Engineer: The target is a TetR/AcrR family transcriptional regulator from Bacteroidota: MYATISKTKKTLIDAARELFASHGKNNTTMNDIAEASNKGRRTLYTYFKNKDEVYKAVIENEVNIVMQALSENAQSNLDPYEKLKSHIIIHLESIKNSVTRNGTLRADFFRDIYEVERTRRKMDTLELGLIQGILEEGVEKKEFKQTDTEVLSTIILYSLKGLEVPYIRQNIPKFEENKEEIVEVIFKGIRRNH

The starting nanobody, numbered sequentially along its chain, is: EVQLVESGGGLVQPGGSLRLSCTASGMIGFIQAMGWYRQAPGNQRELAATINNAGHTKYADSVKGRFTISRDKNTVYLQMNSLKPEDTAVYYCHLRVLTDDLRRLSYWGQGTQVTVSS

The two are predicted to dock like this:
Amino acid sequence: MYATISKTKKTLIDAARELFASHGKNNTTMNDIAEASNKGRRTLYTYFKNKDEVYKAVIENEVNIVMQALSENAQSNLDPYEKLKSHIIIHLESIKNSVTRNGTLRADFFRDIYEVERTRRKMDTLELGLIQGILEEGVEKKEFKQTDTEVLSTIILYSLKGLEVPYIRQNIPKFEENKEEIVEVIFKGIRRNH
Amino acid sequence: EVQLVESGGGLVQPGGSLRLSCTASGMIGFIQAMGWYRQAPGNQRELAATINNAGHTKYADSVKGRFTISRDKNTVYLQMNSLKPEDTAVYYCHLRVLTDDLRRLSYWGQGTQVTVSS
């Protein structure tokens, strides 16, 4: 569970995200953000020293949205196998939705590699824990084969990370429309035989 | 630095109930799991119950149906019902975390005594 941010801070972040997505970070000023949010420059500077701090908050908010979706899946009433498959699909869909929603912001995001790497470490940490928790549930309930859940969760996490760039670039022909079937083929072997 | 503060132990008659709590504070990484282990005199520390960050619970066979683990943010609870003399032990809060560099760390509480006696 992530800490709740104030309504005002969230409003500022949302306004900044839209401006960064449409005009780019370089073409957006602190004054533009204040105007778009209808909160005034003094209020904006109460929360953020400069544009880089606003940009960092936008990136973190996008990551928090994904992390919430993954957490909700892990805590759902689905059986562990369905949770695992759904986790993978949610991860991939979140990347697709980020590209769609954040056009120009995404381009600036890649140029700011240091901020991306730090934010990704937080997401990676949560995701690793969620994957391992799903695997532990499946093993405990005897739905999955006995396995080293620390090792397997790590391999799954790095596999998802390795798919991100090829998926964004559409370098895996027909994967988008077949991803549920492919995930089933890859992971059906984790299940215990009857 | 991480601190675990336990409470709720004590003396109870067989068939009674107790509720343990443990709150984690400080520079906590990402909580992967919280739980309770117990150690009776002369025995090794053993799992009683855990709950992970996906909400999955795991119980020792000896406590299933009688103990219920739950978590609210940084606090874990163990509801212990239908207590038996063999449940007498020191109960230790256990916290598993992941750091930003994906290291797995564990922290232990100081322990709280649970005694079930006529």
């Amino acid at each position: 569970m992530y800490a709740t941010i104030s309504k005002t801070k969230k409003t500022l972040i949302d306004a900044a995200r839209e401006l960064f997505a449409s005009h780019g970070k370089n073409n957006t000023t602190m004054n533009d953000i204040a105007e778009a949010s209808n909160k005034g420059r003094r209020t904006l500077y109460t929360y953020f020293k400069n544009k880089d701090e606003v940009y960092k908050a936008v990136i973190e908010n996008e990551v928090n949205i994904v992390m919430q979706a993954l957490s909700e899946n892990a805590q759902s009433n689905l059986d562990p196998y369905e949770k695992l498959k759904s986790h993978i699909i949610i991860h991939l869909e979140s990347i697709k939705n980020s590209v769609t929603r954040n056009g120009t912001l995404r381009a600036d995001f890649f140029r700011d590699i240091y901020e991306v790497e730090r934010t990704r470490r937080k997401m990676d940490t949560l995701e690793l824990g969620l994957i391992q928790g799903i695997l532990e549930e499946g093993v405990e309930k005897k739905e999955f084969k006995q396995t080293d859940t620390e090792v397997l969760s790590t391999i799954i996490l790095y596999s998802l990370k390795g798919l991100e760039v090829p998926y964004i670039r559409q370098n895996i022909p027909k994967f988008e429309e077949n991803k549920e079937e492919i995930v089933e083929v890859i992971f059906k072997g984790i299940r215990r035989n009857h | 630095e991480v601190q675990l503060v336990e409470s709720g132990g004590g003396l109870v008659q067989p068939g009674g109930s107790l509720r343990l709590s443990c709150t984690a504070s400080g520079m906590i990484g990402f909580i992967q799991a919280m739980g309770w282990y117990r150690q009776a005199p002369g025995n090794q520390r053993e799992l009683a119950a855990t709950i992970n960050n996906a909400g999955h619970t795991k119980y020792a066979d000896s406590v299933k149906g009688r103990f219920t683990i739950s978590r609210d943010k940084n606090t874990v609870y163990l509801q212990m019902n239908s207590l038996k003399p063999e449940d007498t032990a020191v109960y230790y809060c256990h916290l598993r975390v992941l750091t930003d560099d994906l290291r797995r760390l564990s922290y232990w509480g100081q322990g709280t005594q649970v005694t079930v006696s006529s």

Analyst: Every structure and outcome here is computed by modelling the complex, and none is measured.

Engineer: The first mutant is Asn53Gly in CDR2, where the asparagine rests against the target's Gly129. Is it predicted to retain, exceed or fall short of the starting design's binding?

Analyst: It falls short, so the starting design remains the running best. The mutant has no reliable modelled placement. Glycine removes the side chain and may loosen the loop.

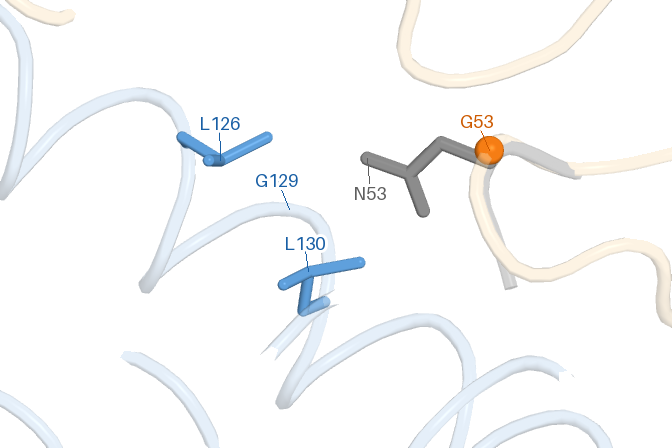
Asn53Gly laid onto the earlier pose near Leu126, Gly129 and Leu130, with the old side chain gray, the new one orange and target residues blue. Here and below, any dashes link polar atoms that lie close in one sampled model; only those that persist from model to model count as bonds in the text.

Engineer: Lys58Thr replaces a CDR2 lysine lying against the target's Glu140. Should I expect better or worse binding?

Analyst: Much better, and it becomes the running best. Threonine still touches Glu140. The lysine made no salt bridge there, so a compact side chain may provide the same contact with less flexibility to restrain.

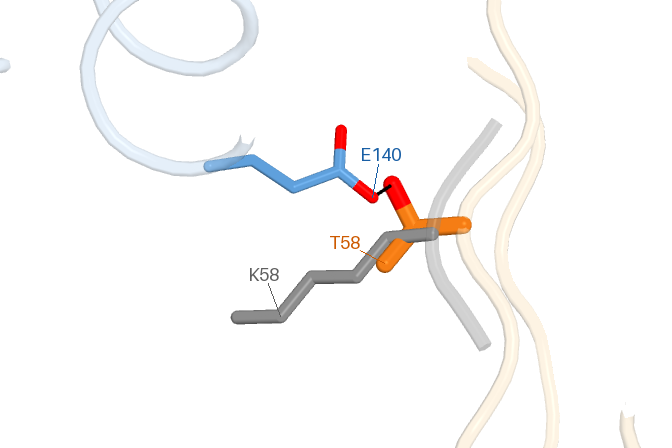
Lys58Thr beside the target's Glu140.

Engineer: In Gln32Asn+Arg104Lys, the CDR1 glutamine touches the target's Gly129 and hydrogen-bonds to Gln132. The CDR3 arginine hydrogen-bonds to the target's Gln132, Ser153, Thr154 and Glu150 backbone. Does predicted binding survive intact?

Analyst: No, it weakens sharply, and no dependable pose emerges. Asparagine has less reach, and lysine lacks arginine's broad, hydrogen-bonding guanidinium group. Either could be responsible.

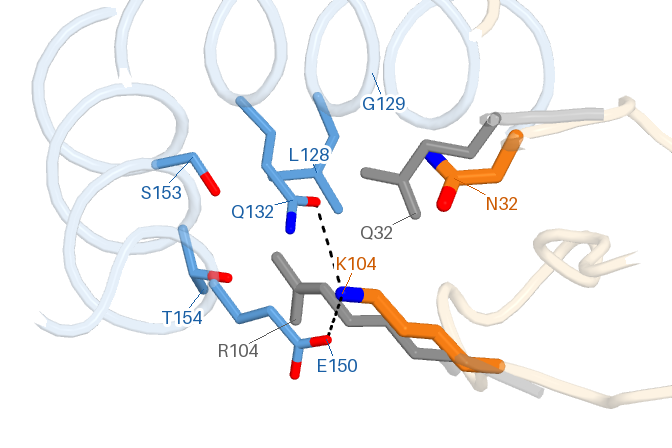
Gln32Asn+Arg104Lys with the target's Gly129, Gln132, Glu150, Ser153 and Thr154.

Engineer: Next is Asn53Val+Thr58Asp. Asn53 now only grazes the target's Gln75, Leu126, Gly129 and Leu130, while Thr58 meets Glu140. Is this a predicted upgrade or downgrade?

Analyst: A downgrade. Valine settles against Gly129, but aspartate brings a negative charge close to Glu140. Repulsion is plausible, though the valine may also contribute.

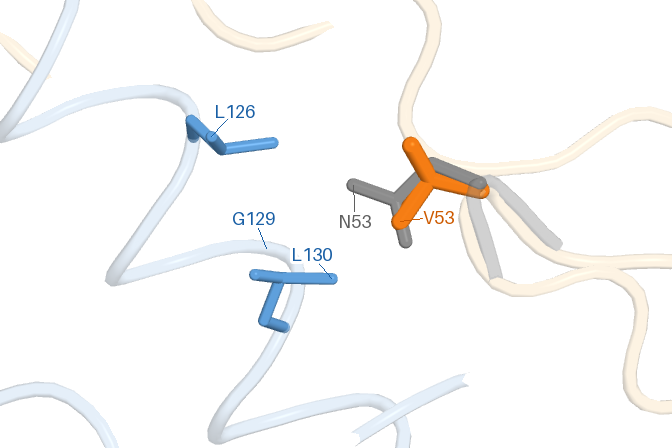
Asn53Val near the target's Leu126, Gly129 and Leu130.

Engineer: Gln32Leu alone gives up the amide that touches the target's Gly129 and bonds to Gln132. Does it improve predicted binding, or is it a liability?

Analyst: It's a serious liability. Leucine only brushes those residues, although the binder's Arg104 gains a salt bridge to Glu150. In this setting, it seems to surrender a hydrogen bond without packing closely in return.

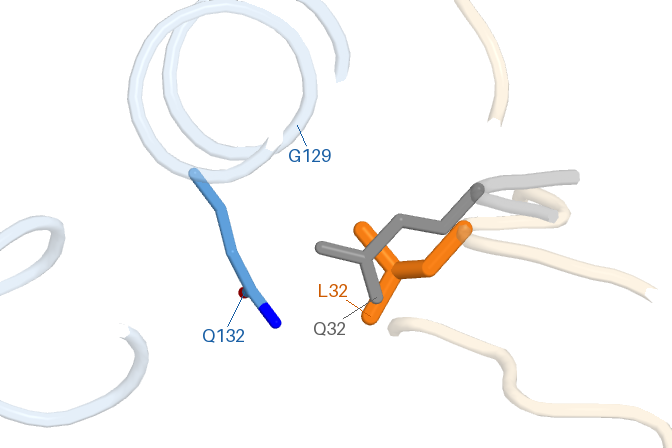
Gln32Leu beside the target's Gly129 and Gln132.

Engineer: Thr58Ser+Asp100Asn changes the threonine against the target's Glu140 and a CDR3 aspartate skimming Arg121 and Thr125. Is the target expected to be held more firmly?

Analyst: No, far less firmly. The contacts are essentially unchanged and don't explain it. Losing threonine's methyl group or the negative charge near Arg121 might matter.

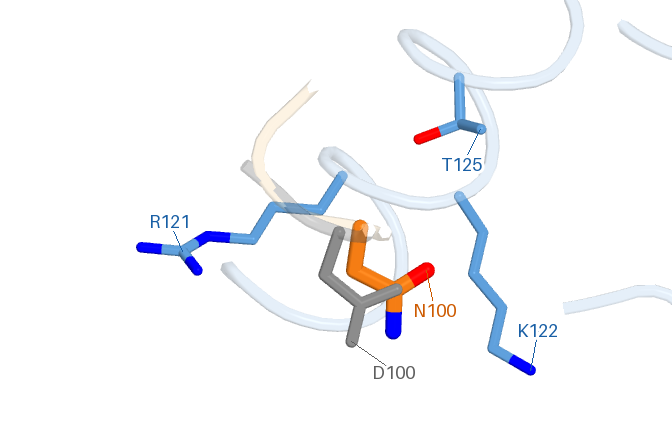
Asp100Asn near the target's Arg121, Lys122 and Thr125.

Engineer: In His56Tyr+Arg104Asn, the CDR2 histidine touches the target's Glu137 and hydrogen-bonds to Glu140, while the arginine bonds to Gln132, Glu150, Ser153 and Thr154. Does predicted binding match, exceed or fall short of the running best?

Analyst: It falls far short. Tyrosine keeps the histidine's contacts and adds Lys141. Asparagine still bonds to Gln132 and touches Glu150 but loses the other hydrogen bonds, and the binder's Gln32 loses its bond to Gln132. I suspect that depleted network, although neither substitution is isolated.

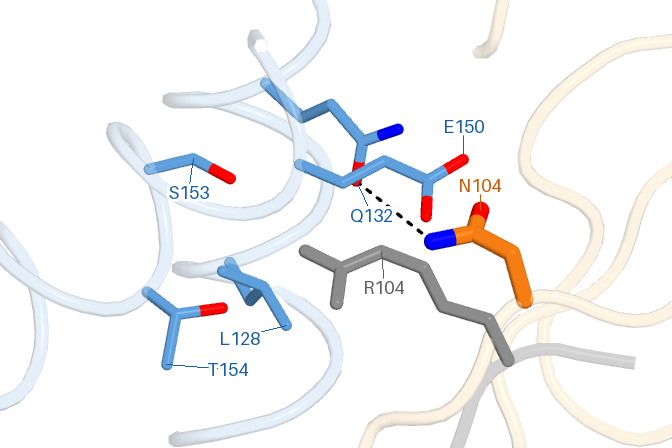
Arg104Asn with the target's Gln132, Glu150, Ser153 and Thr154.

Engineer: Phe30Val+Leu98Asn alters a CDR1 ring on the target's Thr125 and a CDR3 leucine on Thr125 and Leu128. Would you expect better or worse binding?

Analyst: Worse. Valine touches Thr125 and Leu126, but asparagine makes only glancing contact. The binder's Gln32 also trades its hydrogen bond to Gln132 for one to the Gly129 backbone. A polar amide is probably a poor partner for Leu128, and the smaller valine could cost something too.

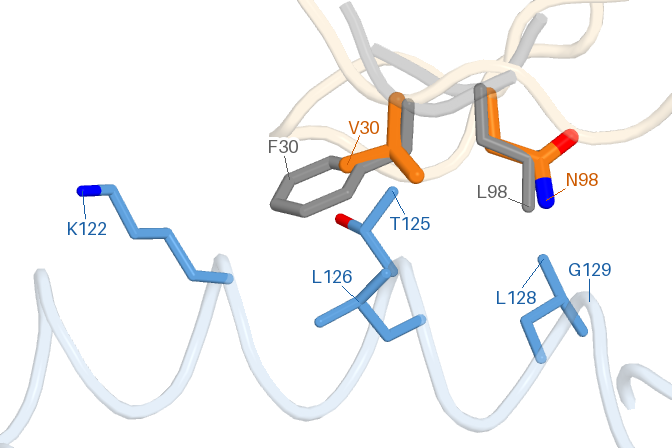
Phe30Val+Leu98Asn with the target's Thr125, Leu126, Leu128 and Gly129.

Engineer: With Asn52Thr+Leu102Tyr, the CDR2 asparagine hardly reaches the target's Gly133, while the CDR3 leucine lies against Asp124, Thr125 and Leu128. Does modelled binding come through intact?

Analyst: No, it weakens greatly, and the binder can't be placed with confidence. Tyrosine may be too bulky for the leucine's spot, but the threonine can't be ruled out.

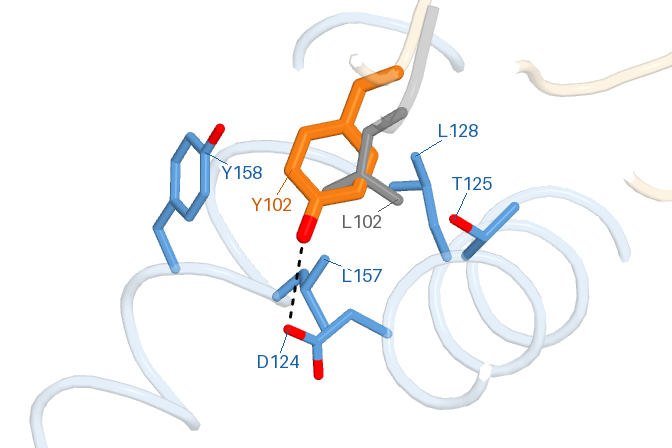
Leu102Tyr with the target's Asp124, Thr125, Leu128, Leu157 and Tyr158.

Engineer: Phe30Glu+Thr57Gly replaces the ring on the target's Thr125 and a CDR2 threonine with no persistent target contact. Is that an upgrade or a downgrade in the predictions?

Analyst: A downgrade, and the pose shifts. Glutamate still meets Thr125, and glycine grazes Glu140. The binder's Asn52 and Asn53 gain hydrogen bonds to the target's backbone, but its Gln32 loses Gly129 and Gln132. The new bonds apparently don't compensate for what is disturbed.

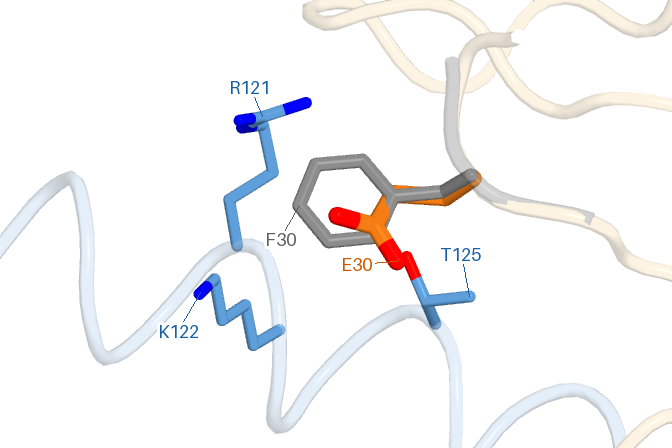
Phe30Glu near the target's Arg121, Lys122 and Thr125, with the old binder laid onto the new pose.

Engineer: Asn52Tyr+His56Phe changes the asparagine skimming the target's Gly133 and the histidine that touches Glu137 and bonds to Glu140. Is it a predicted improvement or a liability?

Analyst: An improvement, and both substitutions enter the running best. Tyrosine reaches Glu136, while phenylalanine lies across Glu137, Glu140 and Lys141. These charged residues have nonpolar stems that rings can cover, which may outweigh the lost histidine hydrogen bond and the binder's Gln32 leaving Gly129.

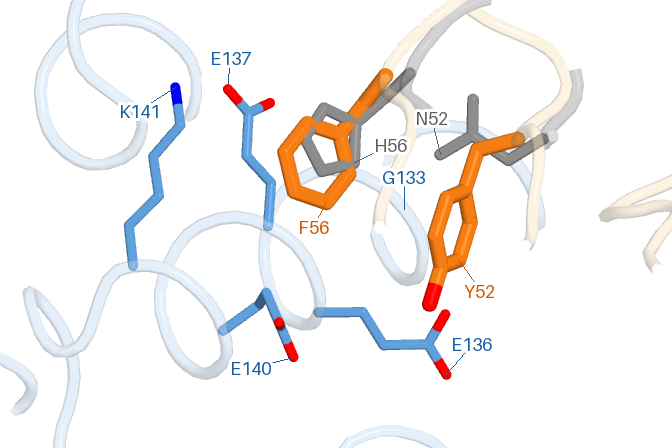
Asn52Tyr+His56Phe with the target's Gly133, Glu136, Glu137, Glu140 and Lys141.

Engineer: Arg96His replaces the CDR3 arginine that forms a salt bridge with the target's Glu136. Does the modelled complex hold more firmly?

Analyst: No, much less firmly. Histidine only brushes Gln132 and Glu150. Being shorter and mostly uncharged, it probably can't replace the salt bridge, and new hydrogen bonds elsewhere don't make up the loss.

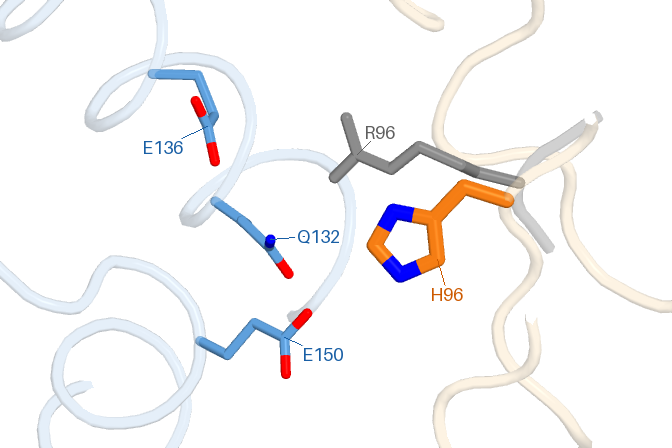
Arg96His with the target's Gln132, Glu136 and Glu150.

Engineer: In Gln32Leu+Leu98Ile, the glutamine hydrogen-bonds to the target's Gln132, and the leucine rests on Thr125 and Leu128. Does predicted binding equal, exceed or fall short of the running best?

Analyst: It exceeds it, and both are carried forward. Leu32 fits against Gly129 and Gln132, and Ile98 keeps the old contacts. The binder's Phe30 gains Leu130, while its Tyr52 gains Gly133 and a hydrogen bond to Glu136. Since Gln32Leu alone fared badly earlier, its effect seems to depend on context, perhaps Ile98 or the new CDR2 rings.

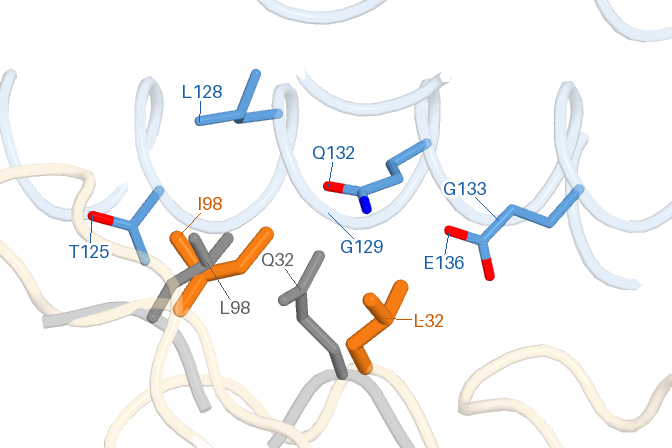
Gln32Leu+Leu98Ile with the target's Thr125, Leu128, Gly129 and Gln132.

Engineer: Leu32Tyr+Ile98Leu swaps the leucine on the target's Gly129 and Gln132 and reverts the isoleucine on Thr125 and Leu128. Is binding expected to be better or worse?

Analyst: Worse. Both positions keep their partners, but the binder's Phe30 loses Gly129 and Leu130. The larger tyrosine or the differently branched leucine may disturb the neighboring packing.

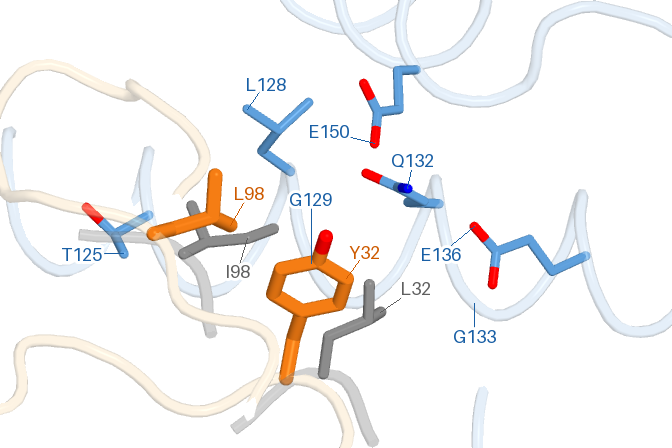
Leu32Tyr+Ile98Leu with the target's Thr125, Leu128, Gly129 and Gln132.

Engineer: Leu32His+Phe56Ile changes that same leucine and the ring across the target's Glu137, Glu140 and Lys141. Does predicted binding survive?

Analyst: No, it drops steeply. Histidine touches only Gln132, and isoleucine sits instead by Ala74, Gly133 and Ile134. The binder's Asp61 gains a salt bridge to Lys142, but its Phe30 loses packing and Tyr52 its hydrogen bond. The rearranged interface appears to fit less well.

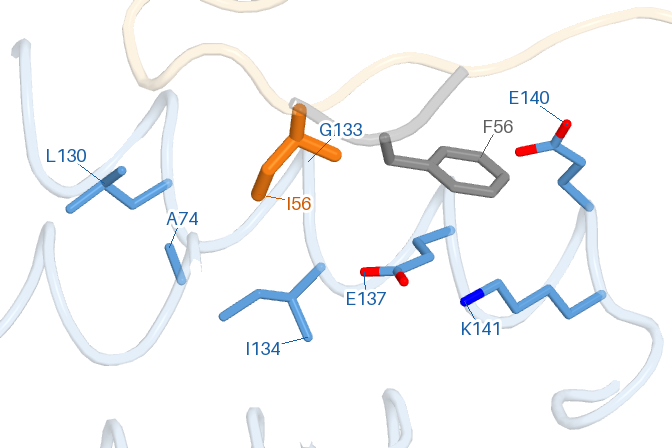
Phe56Ile with the target's Ala74, Gly133, Ile134, Glu137, Glu140 and Lys141.

Engineer: What about Phe56Leu alone, replacing that ring on the target's Glu137, Glu140 and Lys141? Is it a modelled upgrade or downgrade?

Analyst: A downgrade. Leucine keeps both glutamates but misses Lys141. The binder's Tyr52 also loses Gly133 and its bond to Glu136, and its Ala54 leaves Ala74. Hydrophobicity alone seems insufficient here, and the broad ring may support the rest of CDR2.

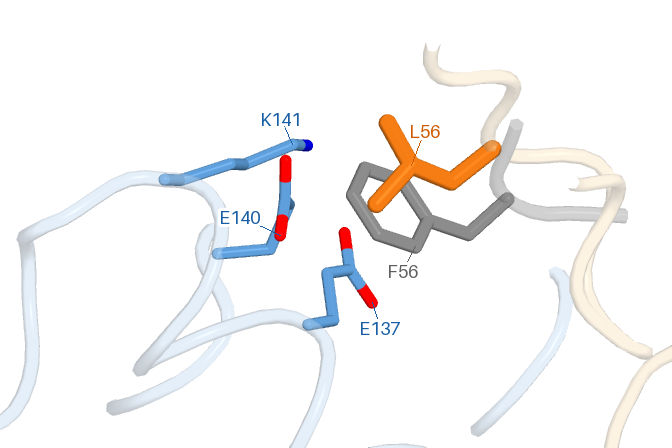
Phe56Leu beside the target's Glu137, Glu140 and Lys141.

Engineer: Arg96Gly+Leu102Glu replaces the arginine paired with the target's Glu136 and the leucine on Asp124, Thr125 and Leu128. Does it help predicted binding, or is it a liability?

Analyst: It's a major liability. Glycine makes no lasting contact. Glutamate touches Leu128 and hydrogen-bonds to Tyr158, but sits near the like-charged Asp124. The lost salt bridge and added repulsion could both hurt.

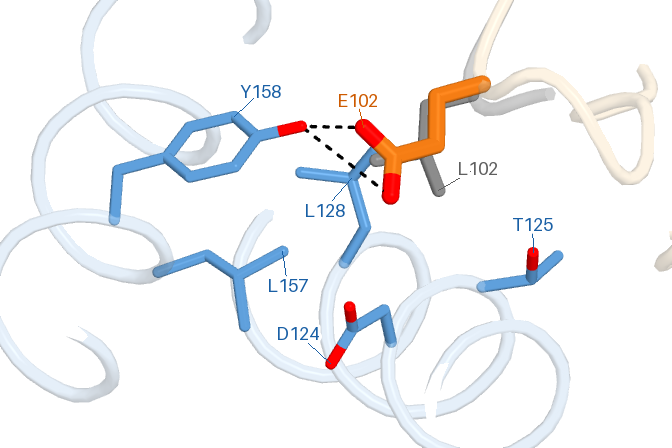
Leu102Glu with the target's Asp124, Thr125, Leu128 and Tyr158.

Engineer: Arg96Tyr+Arg104Tyr changes the arginine paired with the target's Glu136 and the one bonded to Gln132, Ser153, Thr154 and the Glu150 backbone. Is the predicted grip firmer?

Analyst: No, far weaker. Tyr96 hydrogen-bonds to Glu150 instead of pairing with Glu136. Tyr104 lies against Leu128, Gln132 and Glu150, but keeps only the hydrogen bond to Ser153. Neutral rings probably replace neither the charge nor the bonding reach of arginine on this acidic surface.

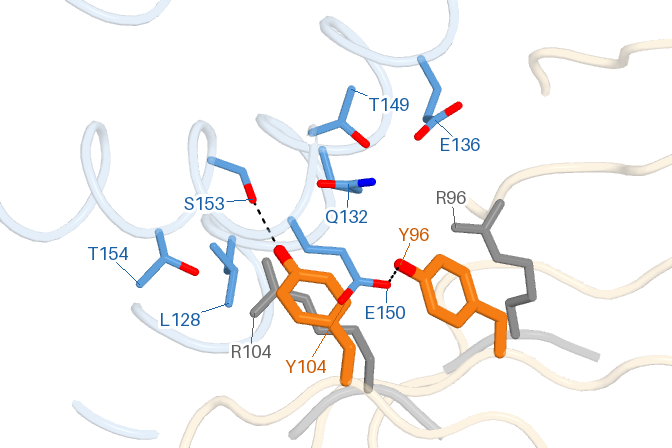
Arg96Tyr+Arg104Tyr with the target's Gln132, Glu136, Glu150, Ser153 and Thr154.

Engineer: Which design comes out best overall?

Analyst: The one carrying Gln32Leu+Asn52Tyr+His56Phe+Lys58Thr+Leu98Ile. It has a confidently modelled interface and is predicted to bind far better than the start. Its sequence is: EVQLVESGGGLVQPGGSLRLSCTASGMIGFILAMGWYRQAPGNQRELAATIYNAGFTTYADSVKGRFTISRDKNTVYLQMNSLKPEDTAVYYCHLRVITDDLRRLSYWGQGTQVTVSS

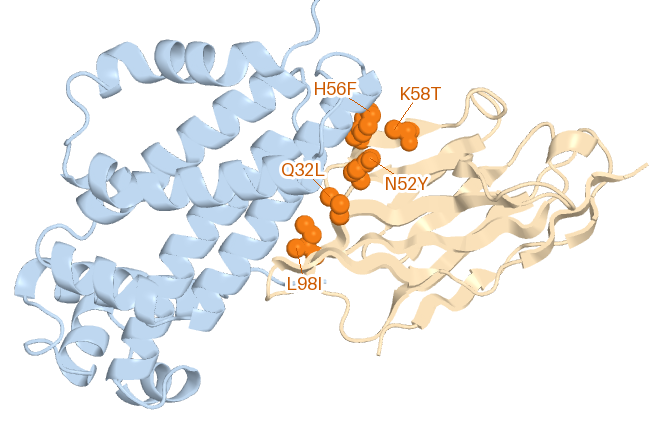
The whole final complex, with the target pale blue, the binder pale orange and side chains that differ from the start as orange spheres.

Engineer: What does this target want from a binder?

Analyst: The predictions favor nonpolar packing along the target's helix from Asp124 to Lys141, supported by arginines. The binder's Phe30, Leu32, Ile98 and Leu102 cover the stretch around Thr125, Leu128 and Gly129, with leucine at 32 favored only alongside the other retained substitutions. Farther along, the predictions favor the binder's Tyr52 against Gly133 and Glu136, its Phe56 across Glu137, Glu140 and Lys141, and a compact, neutral Thr58 by Glu140.

The binder's Arg96 supplies the salt bridge to Glu136, and its Arg104 bonds to Gln132, Ser153, Thr154 and the Glu150 backbone. Every mutant replacing either is predicted to bind far worse, although only position 96 is changed alone.

The predictions argue against glycine at binder position 53 and an aliphatic replacement for the ring at 56. Less certainly, because the evidence comes from paired substitutions, they also discourage acidic side chains facing the target's Asp124 or Glu140, and polar or oversized ones in place of the binder's Leu32, Ile98 and Leu102.